# Designing a minibinder against a C-type lysozyme inhibitor domain

How does a helical binder grip a surface made of strands and loops? The site on this target, a C-type lysozyme inhibitor domain-containing protein from Nitrobacteraceae, poses a mixed chemical problem. Its threonines offer both hydroxyl and methyl groups, its prolines, alanines and valine are nonpolar, and a lysine and an arginine add positive charge.

Target sequence: MAASLAVMASLMPFGAYANPATVDYTCTPALPGGSKISVDYNSGGKSITLFYPNGETLRMPIQRSGSGFRYGEGNVEIAGKGQTTITLQIAGQPARQCVTPR

Starting binder, 84 residues: VDEEDEYASERLRRLLRELRRLLRRLERSGDPEAREIAEEARGYIRGIRDVRRDEDLDPEMVDNVEEFVYSNMIEKIEEFLASQ

Modelled complex:
Amino acid sequence: MAASLAVMASLMPFGAYANPATVDYTCTPALPGGSKISVDYNSGGKSITLFYPNGETLRMPIQRSGSGFRYGEGNVEIAGKGQTTITLQIAGQPARQCVTPR
Amino acid sequence: VDEEDEYASERLRRLLRELRRLLRRLERSGDPEAREIAEEARGYIRGIRDVRRDEDLDPEMVDNVEEFVYSNMIEKIEEFLASQ
Repeated sequence: MAASLAVMASLMPFGAYANPATVDYTCTPALPGGSKISVDYNSGGKSITLFYPNGETLRMPIQRSGSGFRYGEGNVEIAGKGQTTITLQIAGQPARQCVTPR
Repeated sequence: VDEEDEYASERLRRLLRELRRLLRRLERSGDPEAREIAEEARGYIRGIRDVRRDEDLDPEMVDNVEEFVYSNMIEKIEEFLASQ
């Protein structure tokens, strides 16, 4: 039973998290299909949905984290302290920094 | 036009210029490892170019991009080239 939600909002920069259902990011290095991803942040805090450049999706449950948030499914992880800059990690590939415009 | 956006965009342009210069050195190597590193560098170049196209560039975001690129890509290229 997971009841956890408000803590994540307190770590967001400039209130970007206050309104977004989906946040668009540009990743460095780019993924094979392109540099753009989107993340749909569930207001319940249980999971997110990652949208790959080709339109495929991945639902990623929340994971334990000492600071900020961390979501993971299989060999893919997304972590951050706020939504402005996040890390996308795919096992066997270099880490990617993904940023959203202001 | 916001001066902060113009300055931030120029910082990213400089970063791209440095990466492209290093990429050219990798491409002259002929080493299979250099080819793998060059492919990774091209991914960085594409990503940074796309960040630079954003209308609202924030200096703090550019700081983060620069630090990340230096620590993970430029340092790797320079260490490889020094080992030649």

All structures and outcomes here are computed, and none has been checked by experiment. Each round makes one substitution in the incumbent, the best design so far.

## Round 1: G43Y

Binder Gly43, in helix 2, forms a backbone-to-backbone hydrogen bond with target Ala30. What happens when it becomes tyrosine?

Result: Predicted affinity rises sharply, and G43Y is carried forward. Tyr43 keeps the hydrogen bond and lies against the target loop of Pro29, Ala30, Leu31 and Pro32. The ring probably covers nonpolar surface that glycine leaves bare.

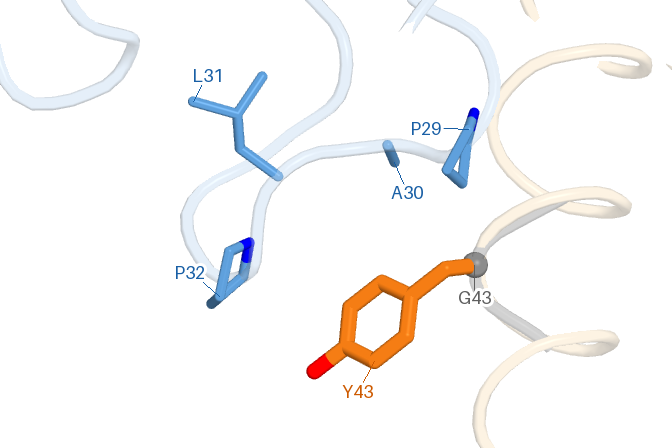
G43Y beside target Pro29, Ala30, Leu31 and Pro32, with the old side chain gray, the new one orange and target residues blue. Here and below, any dashes link polar atoms that lie close in one sampled model; only those that persist from model to model count as bonds in the text.

## Round 2: M61E

Binder Met61, in helix 3, rests on target Val99. How does glutamate fare there?

Result: The variant comes out far behind in the prediction, and Met61 stays. The model finds no reliable binding arrangement. A carboxylate beside valine would plausibly lose water without gaining a polar partner.

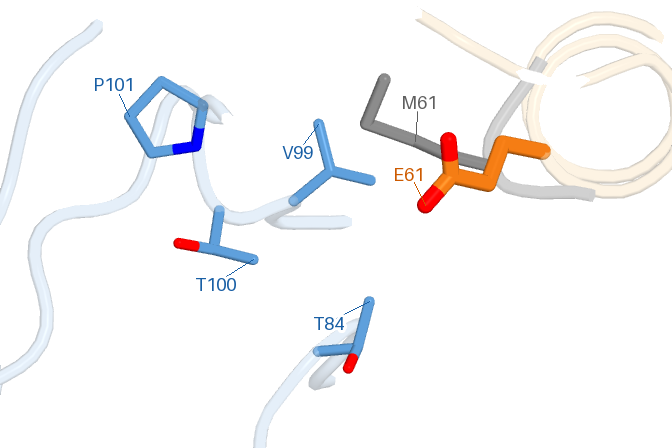
M61E with target Thr84, Val99, Thr100 and Pro101.

## Round 3: I48W

Binder Ile48, in helix 2, sits against target Thr28. What does the larger tryptophan do?

Result: I48W is predicted to be very damaging and is dropped. The binder cannot be placed with confidence, perhaps because the bulky indole does not fit between helix and strand.

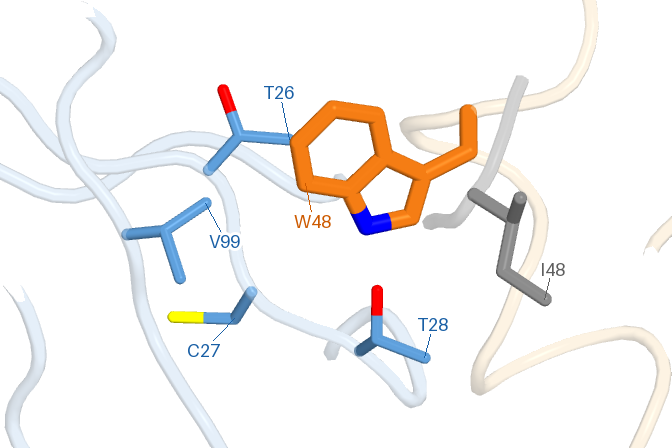
I48W overlaid on the earlier design's pose, with target Thr26, Cys27, Thr28 and Val99.

## Round 4: Y43F

Binder Tyr43 covers the target loop from Pro29 to Pro32. Does removing its hydroxyl matter?

Result: Predicted affinity is essentially unchanged, and the incumbent keeps tyrosine. Phe43 loses touch with target Pro29 but retains Ala30, Leu31, Pro32 and the backbone hydrogen bond. This suggests that the ring supplies most of the benefit.

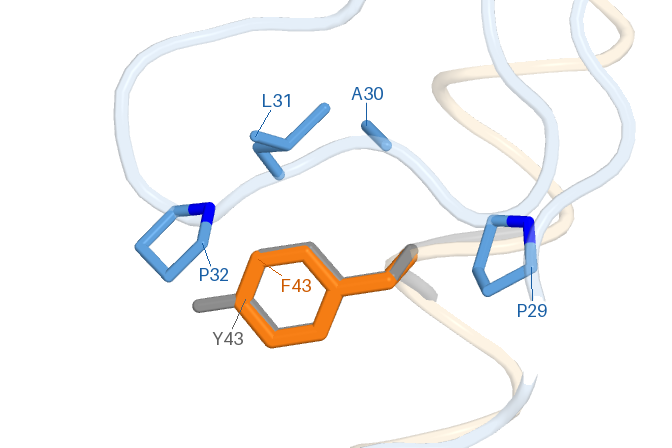
Y43F with target Pro29, Ala30, Leu31 and Pro32.

## Round 5: D54M

Binder Asp54, in the loop after helix 2, touches target Pro101. What follows from putting methionine here?

Result: The variant is expected to be a stronger binder and becomes the incumbent. Met54 reaches target Val99 and Thr100 as well as Pro101. Its flexible, nonpolar chain likely suits this largely hydrophobic patch better than a short acid does.

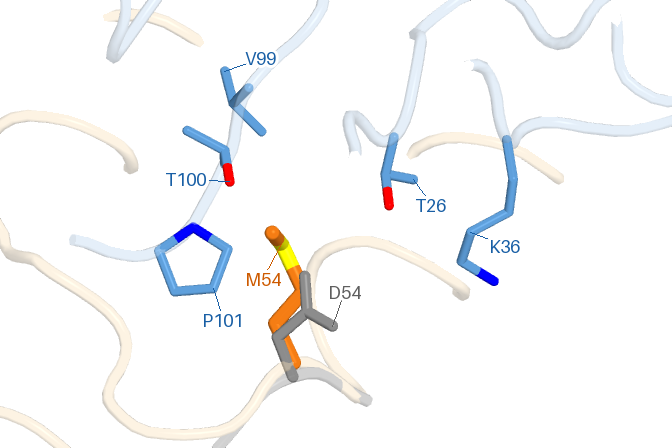
D54M with target Thr26, Lys36, Val99, Thr100 and Pro101.

## Round 6: M54E

Binder Met54 spans target Val99, Thr100 and Pro101, with target Lys36 nearby. How does glutamate compare?

Result: Predicted affinity falls, so methionine remains. Glu54 forms a salt bridge with target Lys36 and still touches Pro101, but gives up Val99 and Thr100. The ion pair apparently does not repay the lost packing.

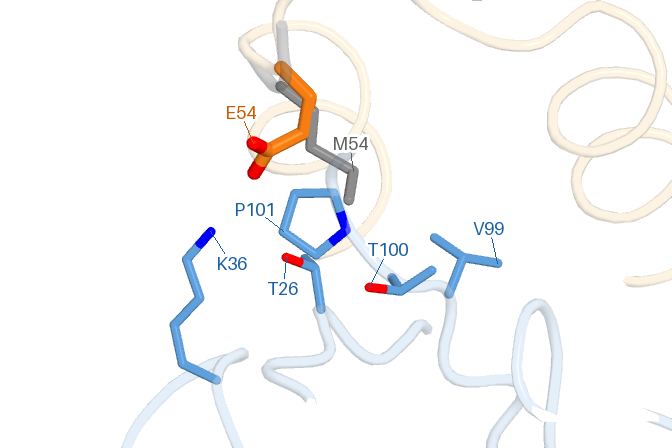
M54E with target Thr26, Lys36, Val99, Thr100 and Pro101.

## Round 7: M61D

Binder Met61 contacts target Val99. What is the effect of aspartate, a shorter acid than glutamate?

Result: A much weaker binder is predicted, and Met61 stays. Asp61 only grazes target Thr84, Thr85 and Thr100, and the backbone hydrogen bond from binder Asn64 to target Gln97 disappears. Losing the nonpolar contact with Val99 may loosen this part of helix 3.

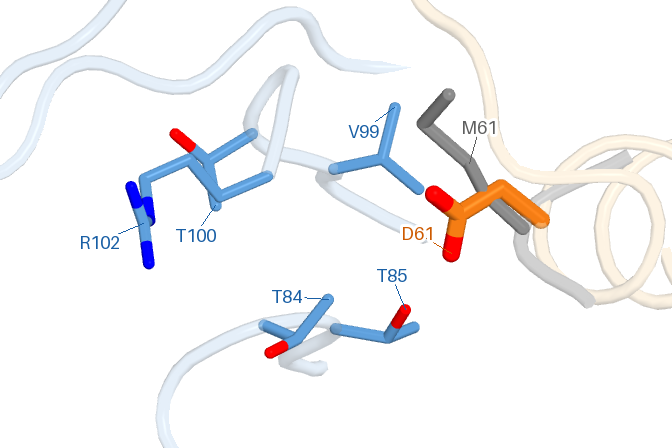
M61D with target Thr84, Thr85, Val99, Thr100 and Arg102.

## Round 8: M61W

Tryptophan, like binder Met61, could offer target Val99 a hydrophobic surface. How does it perform?

Result: M61W falls far behind in the prediction and is discarded. No dependable model of the complex emerges. Taken with the two acids, this suggests that the position needs a slender or flexible side chain as well as a nonpolar one.

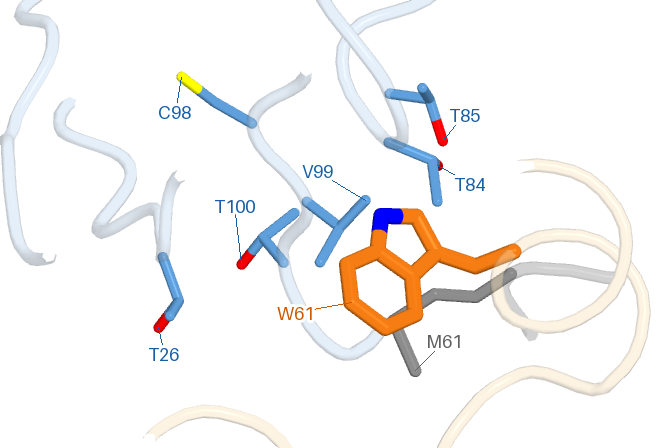
M61W overlaid on the earlier design's pose, with target Thr26, Thr84, Thr85, Cys98, Val99 and Thr100.

## Round 9: I48E

Binder Ile48 meets target Thr28, whose side chain has both polar and nonpolar parts. What does glutamate make of it?

Result: Predicted affinity drops steeply, and Ile48 is retained. The binder's placement becomes uncertain. Since both charge and bulk fare poorly, the contact probably depends on a compact hydrocarbon side chain.

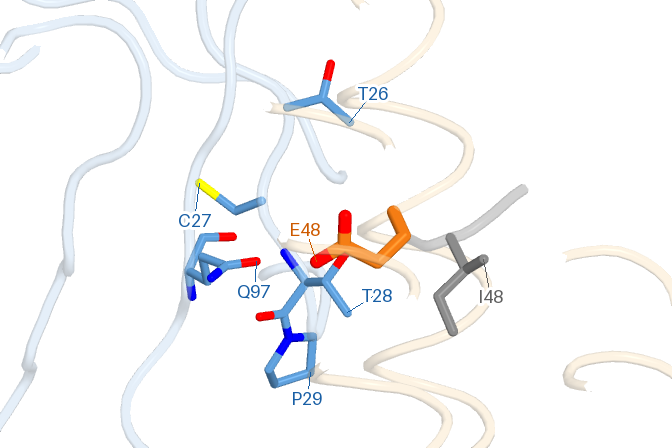
I48E overlaid on the earlier design's pose, with target Thr26, Cys27, Thr28, Pro29 and Gln97.

## Round 10: Y44M

Binder Tyr44, in helix 2, lies against target Thr28 and Pro29. What changes with methionine?

Result: The substitution is predicted to be highly damaging and is not kept. Met44 touches the same two target residues, so the contacts do not explain the loss. A flat, rigid ring may fit against proline better than a flexible chain.

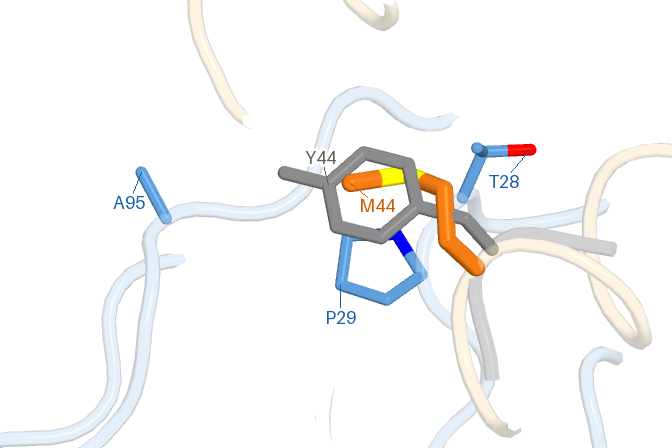
Y44M with target Thr28, Pro29 and Ala95.

## Round 11: N64D

Binder Asn64, in helix 3, hydrogen-bonds to target Gln97 through its own backbone. Does exchanging its side-chain amide for an acid matter?

Result: Predicted affinity falls greatly, and Asn64 stays. The model gives no trustworthy complex. A backbone bond does not itself require asparagine, so the cause is unclear, though the new charge may be poorly accommodated.

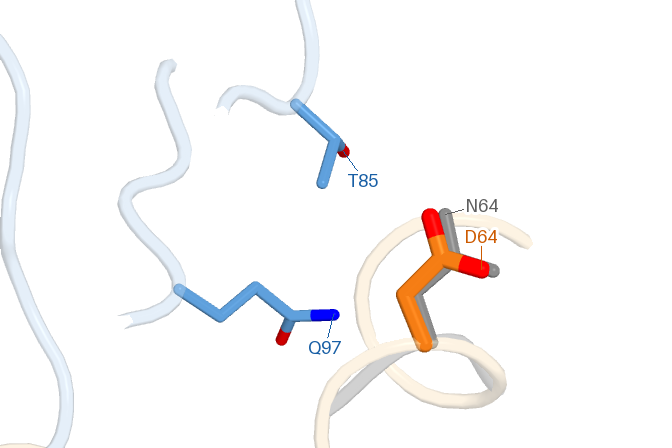
N64D overlaid on the earlier design's pose, with target Thr85 and Gln97.

## Round 12: N64E

Glutamate would hold a carboxylate farther from the backbone of binder Asn64, which bonds to target Gln97. What does that reach do?

Result: This variant too is expected to be a far weaker binder and is set aside. Its binding geometry is unresolved. Acids of both lengths fare badly, which points to charge as the likely difficulty.

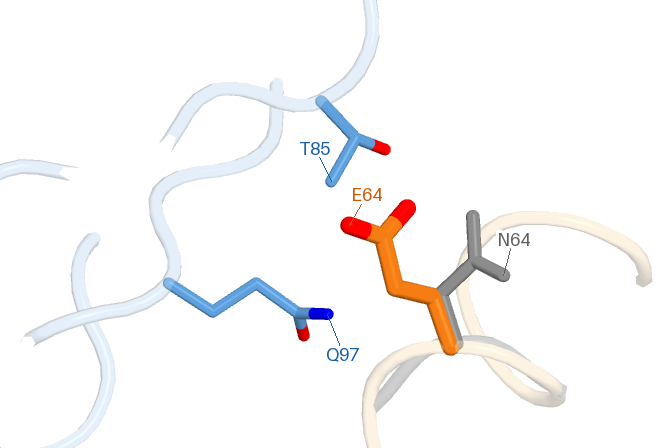
N64E overlaid on the earlier design's pose, with target Thr85 and Gln97.

## Round 13: Y44K

The ring of binder Tyr44 contacts target Thr28 and Pro29. How does positively charged lysine do in its place?

Result: Y44K comes out far behind in the prediction, leaving tyrosine in place. No convincing bound position is found. Uncharged methionine also does poorly, so losing tyrosine's ring or hydroxyl is a likelier shared cause than charge.

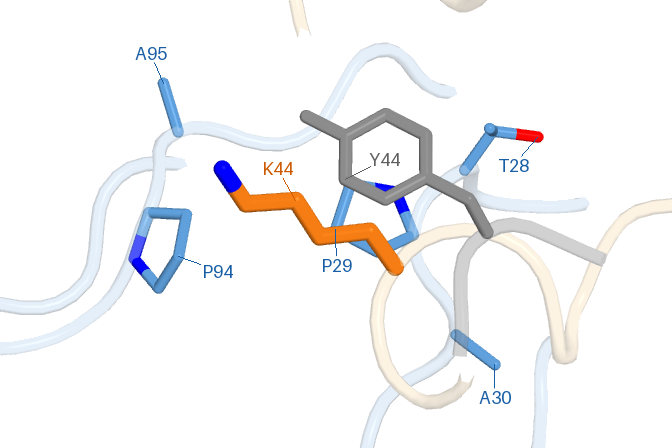
Y44K overlaid on the earlier design's pose, with target Thr28, Pro29, Ala30, Pro94 and Ala95.

## Round 14: V51I

Binder Val51, in helix 2, contacts target Thr26 and Val99. What does isoleucine's extra carbon do?

Result: V51I is predicted to be advantageous and joins the incumbent. Ile51 keeps both contacts and adds target Thr28, while binder Tyr44 trades its packing against Thr28 for a backbone hydrogen bond to it. The added carbon probably fills a small gap over the strands.

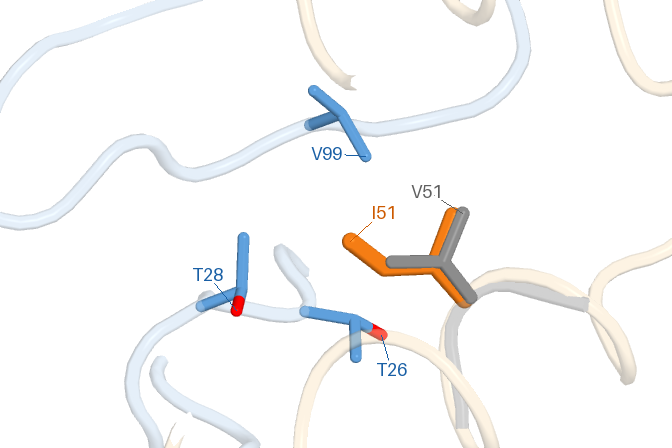
V51I with target Thr26, Thr28 and Val99.

## Round 15: F68I

Binder Phe68, in helix 3, lies along target Ala95, Arg96 and Gln97. What happens with isoleucine?

Result: Predicted affinity declines, and Phe68 is kept. Ile68 retains target Arg96 and Gln97 but exchanges Ala95 for Thr28. Binder Asp58 now touches target Arg102, and binder Val65 gains contact with target Thr28 while losing the incumbent's backbone hydrogen bond to Gln97. Helix 3 seems to settle less favorably without the broad ring.

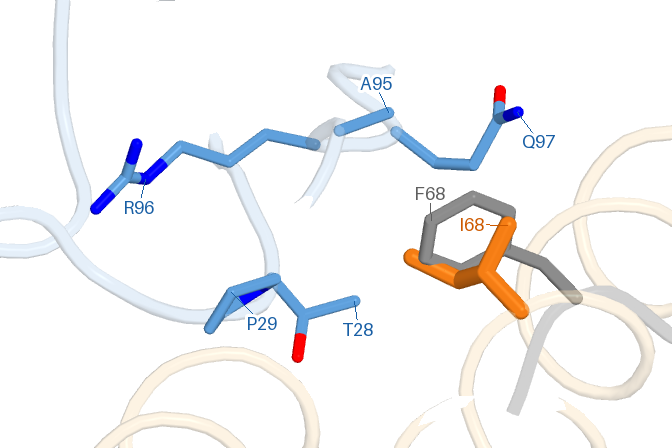
F68I with target Thr28, Pro29, Ala95, Arg96 and Gln97.

## Round 16: I51R

Binder Ile51 sits among target Thr26, Thr28 and Val99. How does arginine fare among them?

Result: A large loss of affinity is predicted, so Ile51 stays. The complex cannot be modelled confidently. Arginine is probably too long for this space, and none of these neighbors offsets its charge.

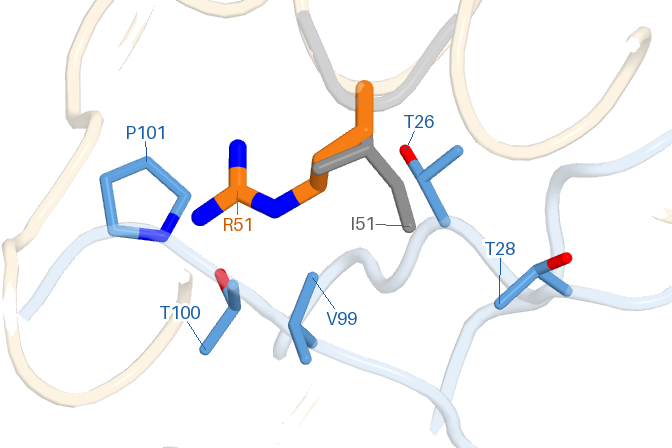
I51R overlaid on the earlier design's pose, with target Thr26, Thr28, Val99, Thr100 and Pro101.

## Round 17: I51L

Leucine has the same atoms as binder Ile51, which touches target Thr26, Thr28 and Val99, but branches farther out. Does that matter?

Result: I51L is predicted to be very damaging and is rejected. Leu51 keeps target Thr26 and Val99 but misses Thr28. Binder Tyr44 reverts from hydrogen bonding to packing against target Thr28, and binder Met54 loses target Val99. Branching next to the backbone, which valine and isoleucine share, appears to matter.

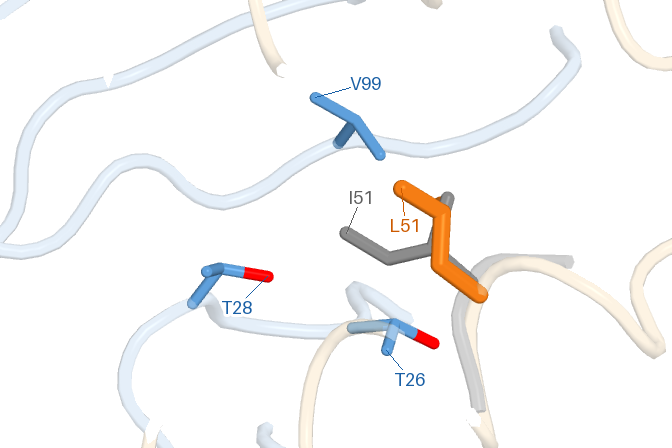
I51L with target Thr26, Thr28 and Val99.

## The final design

The best design combines G43Y, V51I and D54M. It is expected to be a much stronger binder than the start, and its interface is predicted with confidence.

Final sequence: VDEEDEYASERLRRLLRELRRLLRRLERSGDPEAREIAEEARYYIRGIRDIRRMEDLDPEMVDNVEEFVYSNMIEKIEEFLASQ

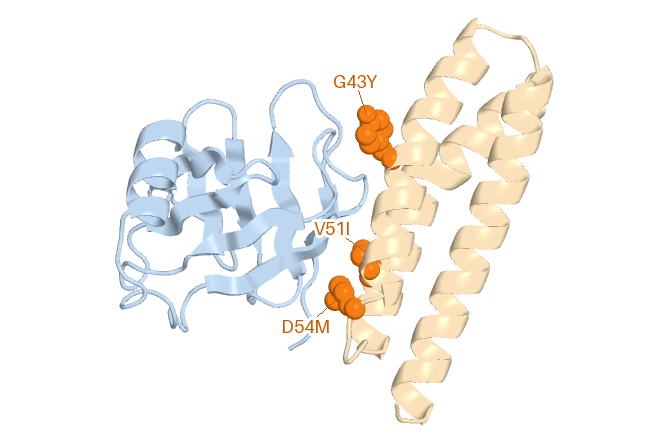
The whole final complex, with the target pale blue, the binder pale orange and side chains that differ from the start as orange spheres.

## What this target wants from a binder

The predictions favor closely fitted, largely nonpolar side chains. On binder helix 2, they favor an aromatic ring at position 43, tyrosine or phenylalanine, over the target's Pro29 to Pro32 loop, and tyrosine at 44 beside target Pro29. Isoleucine suits both 48, against target Thr28, and 51, among target Thr26, Thr28 and Val99.

Beyond that helix, they favor methionine at 54 across target Val99 to Pro101, methionine at 61 on target Val99, neutral asparagine at 64, and phenylalanine at 68 along target Ala95 to Gln97. The modelled interface also includes hydrogen bonds from binder Asp50 to target Ser35 and from the backbone of binder Val65 to target Gln97, though neither binder position is varied.

The predictions disfavor acids at 48, 54, 61 and 64, even where a salt bridge forms, and the basic residues tried at 44 and 51. Hydrophobicity alone is not enough either: they also argue against tryptophan at 48 or 61, leucine at 51, methionine at 44 and isoleucine at 68.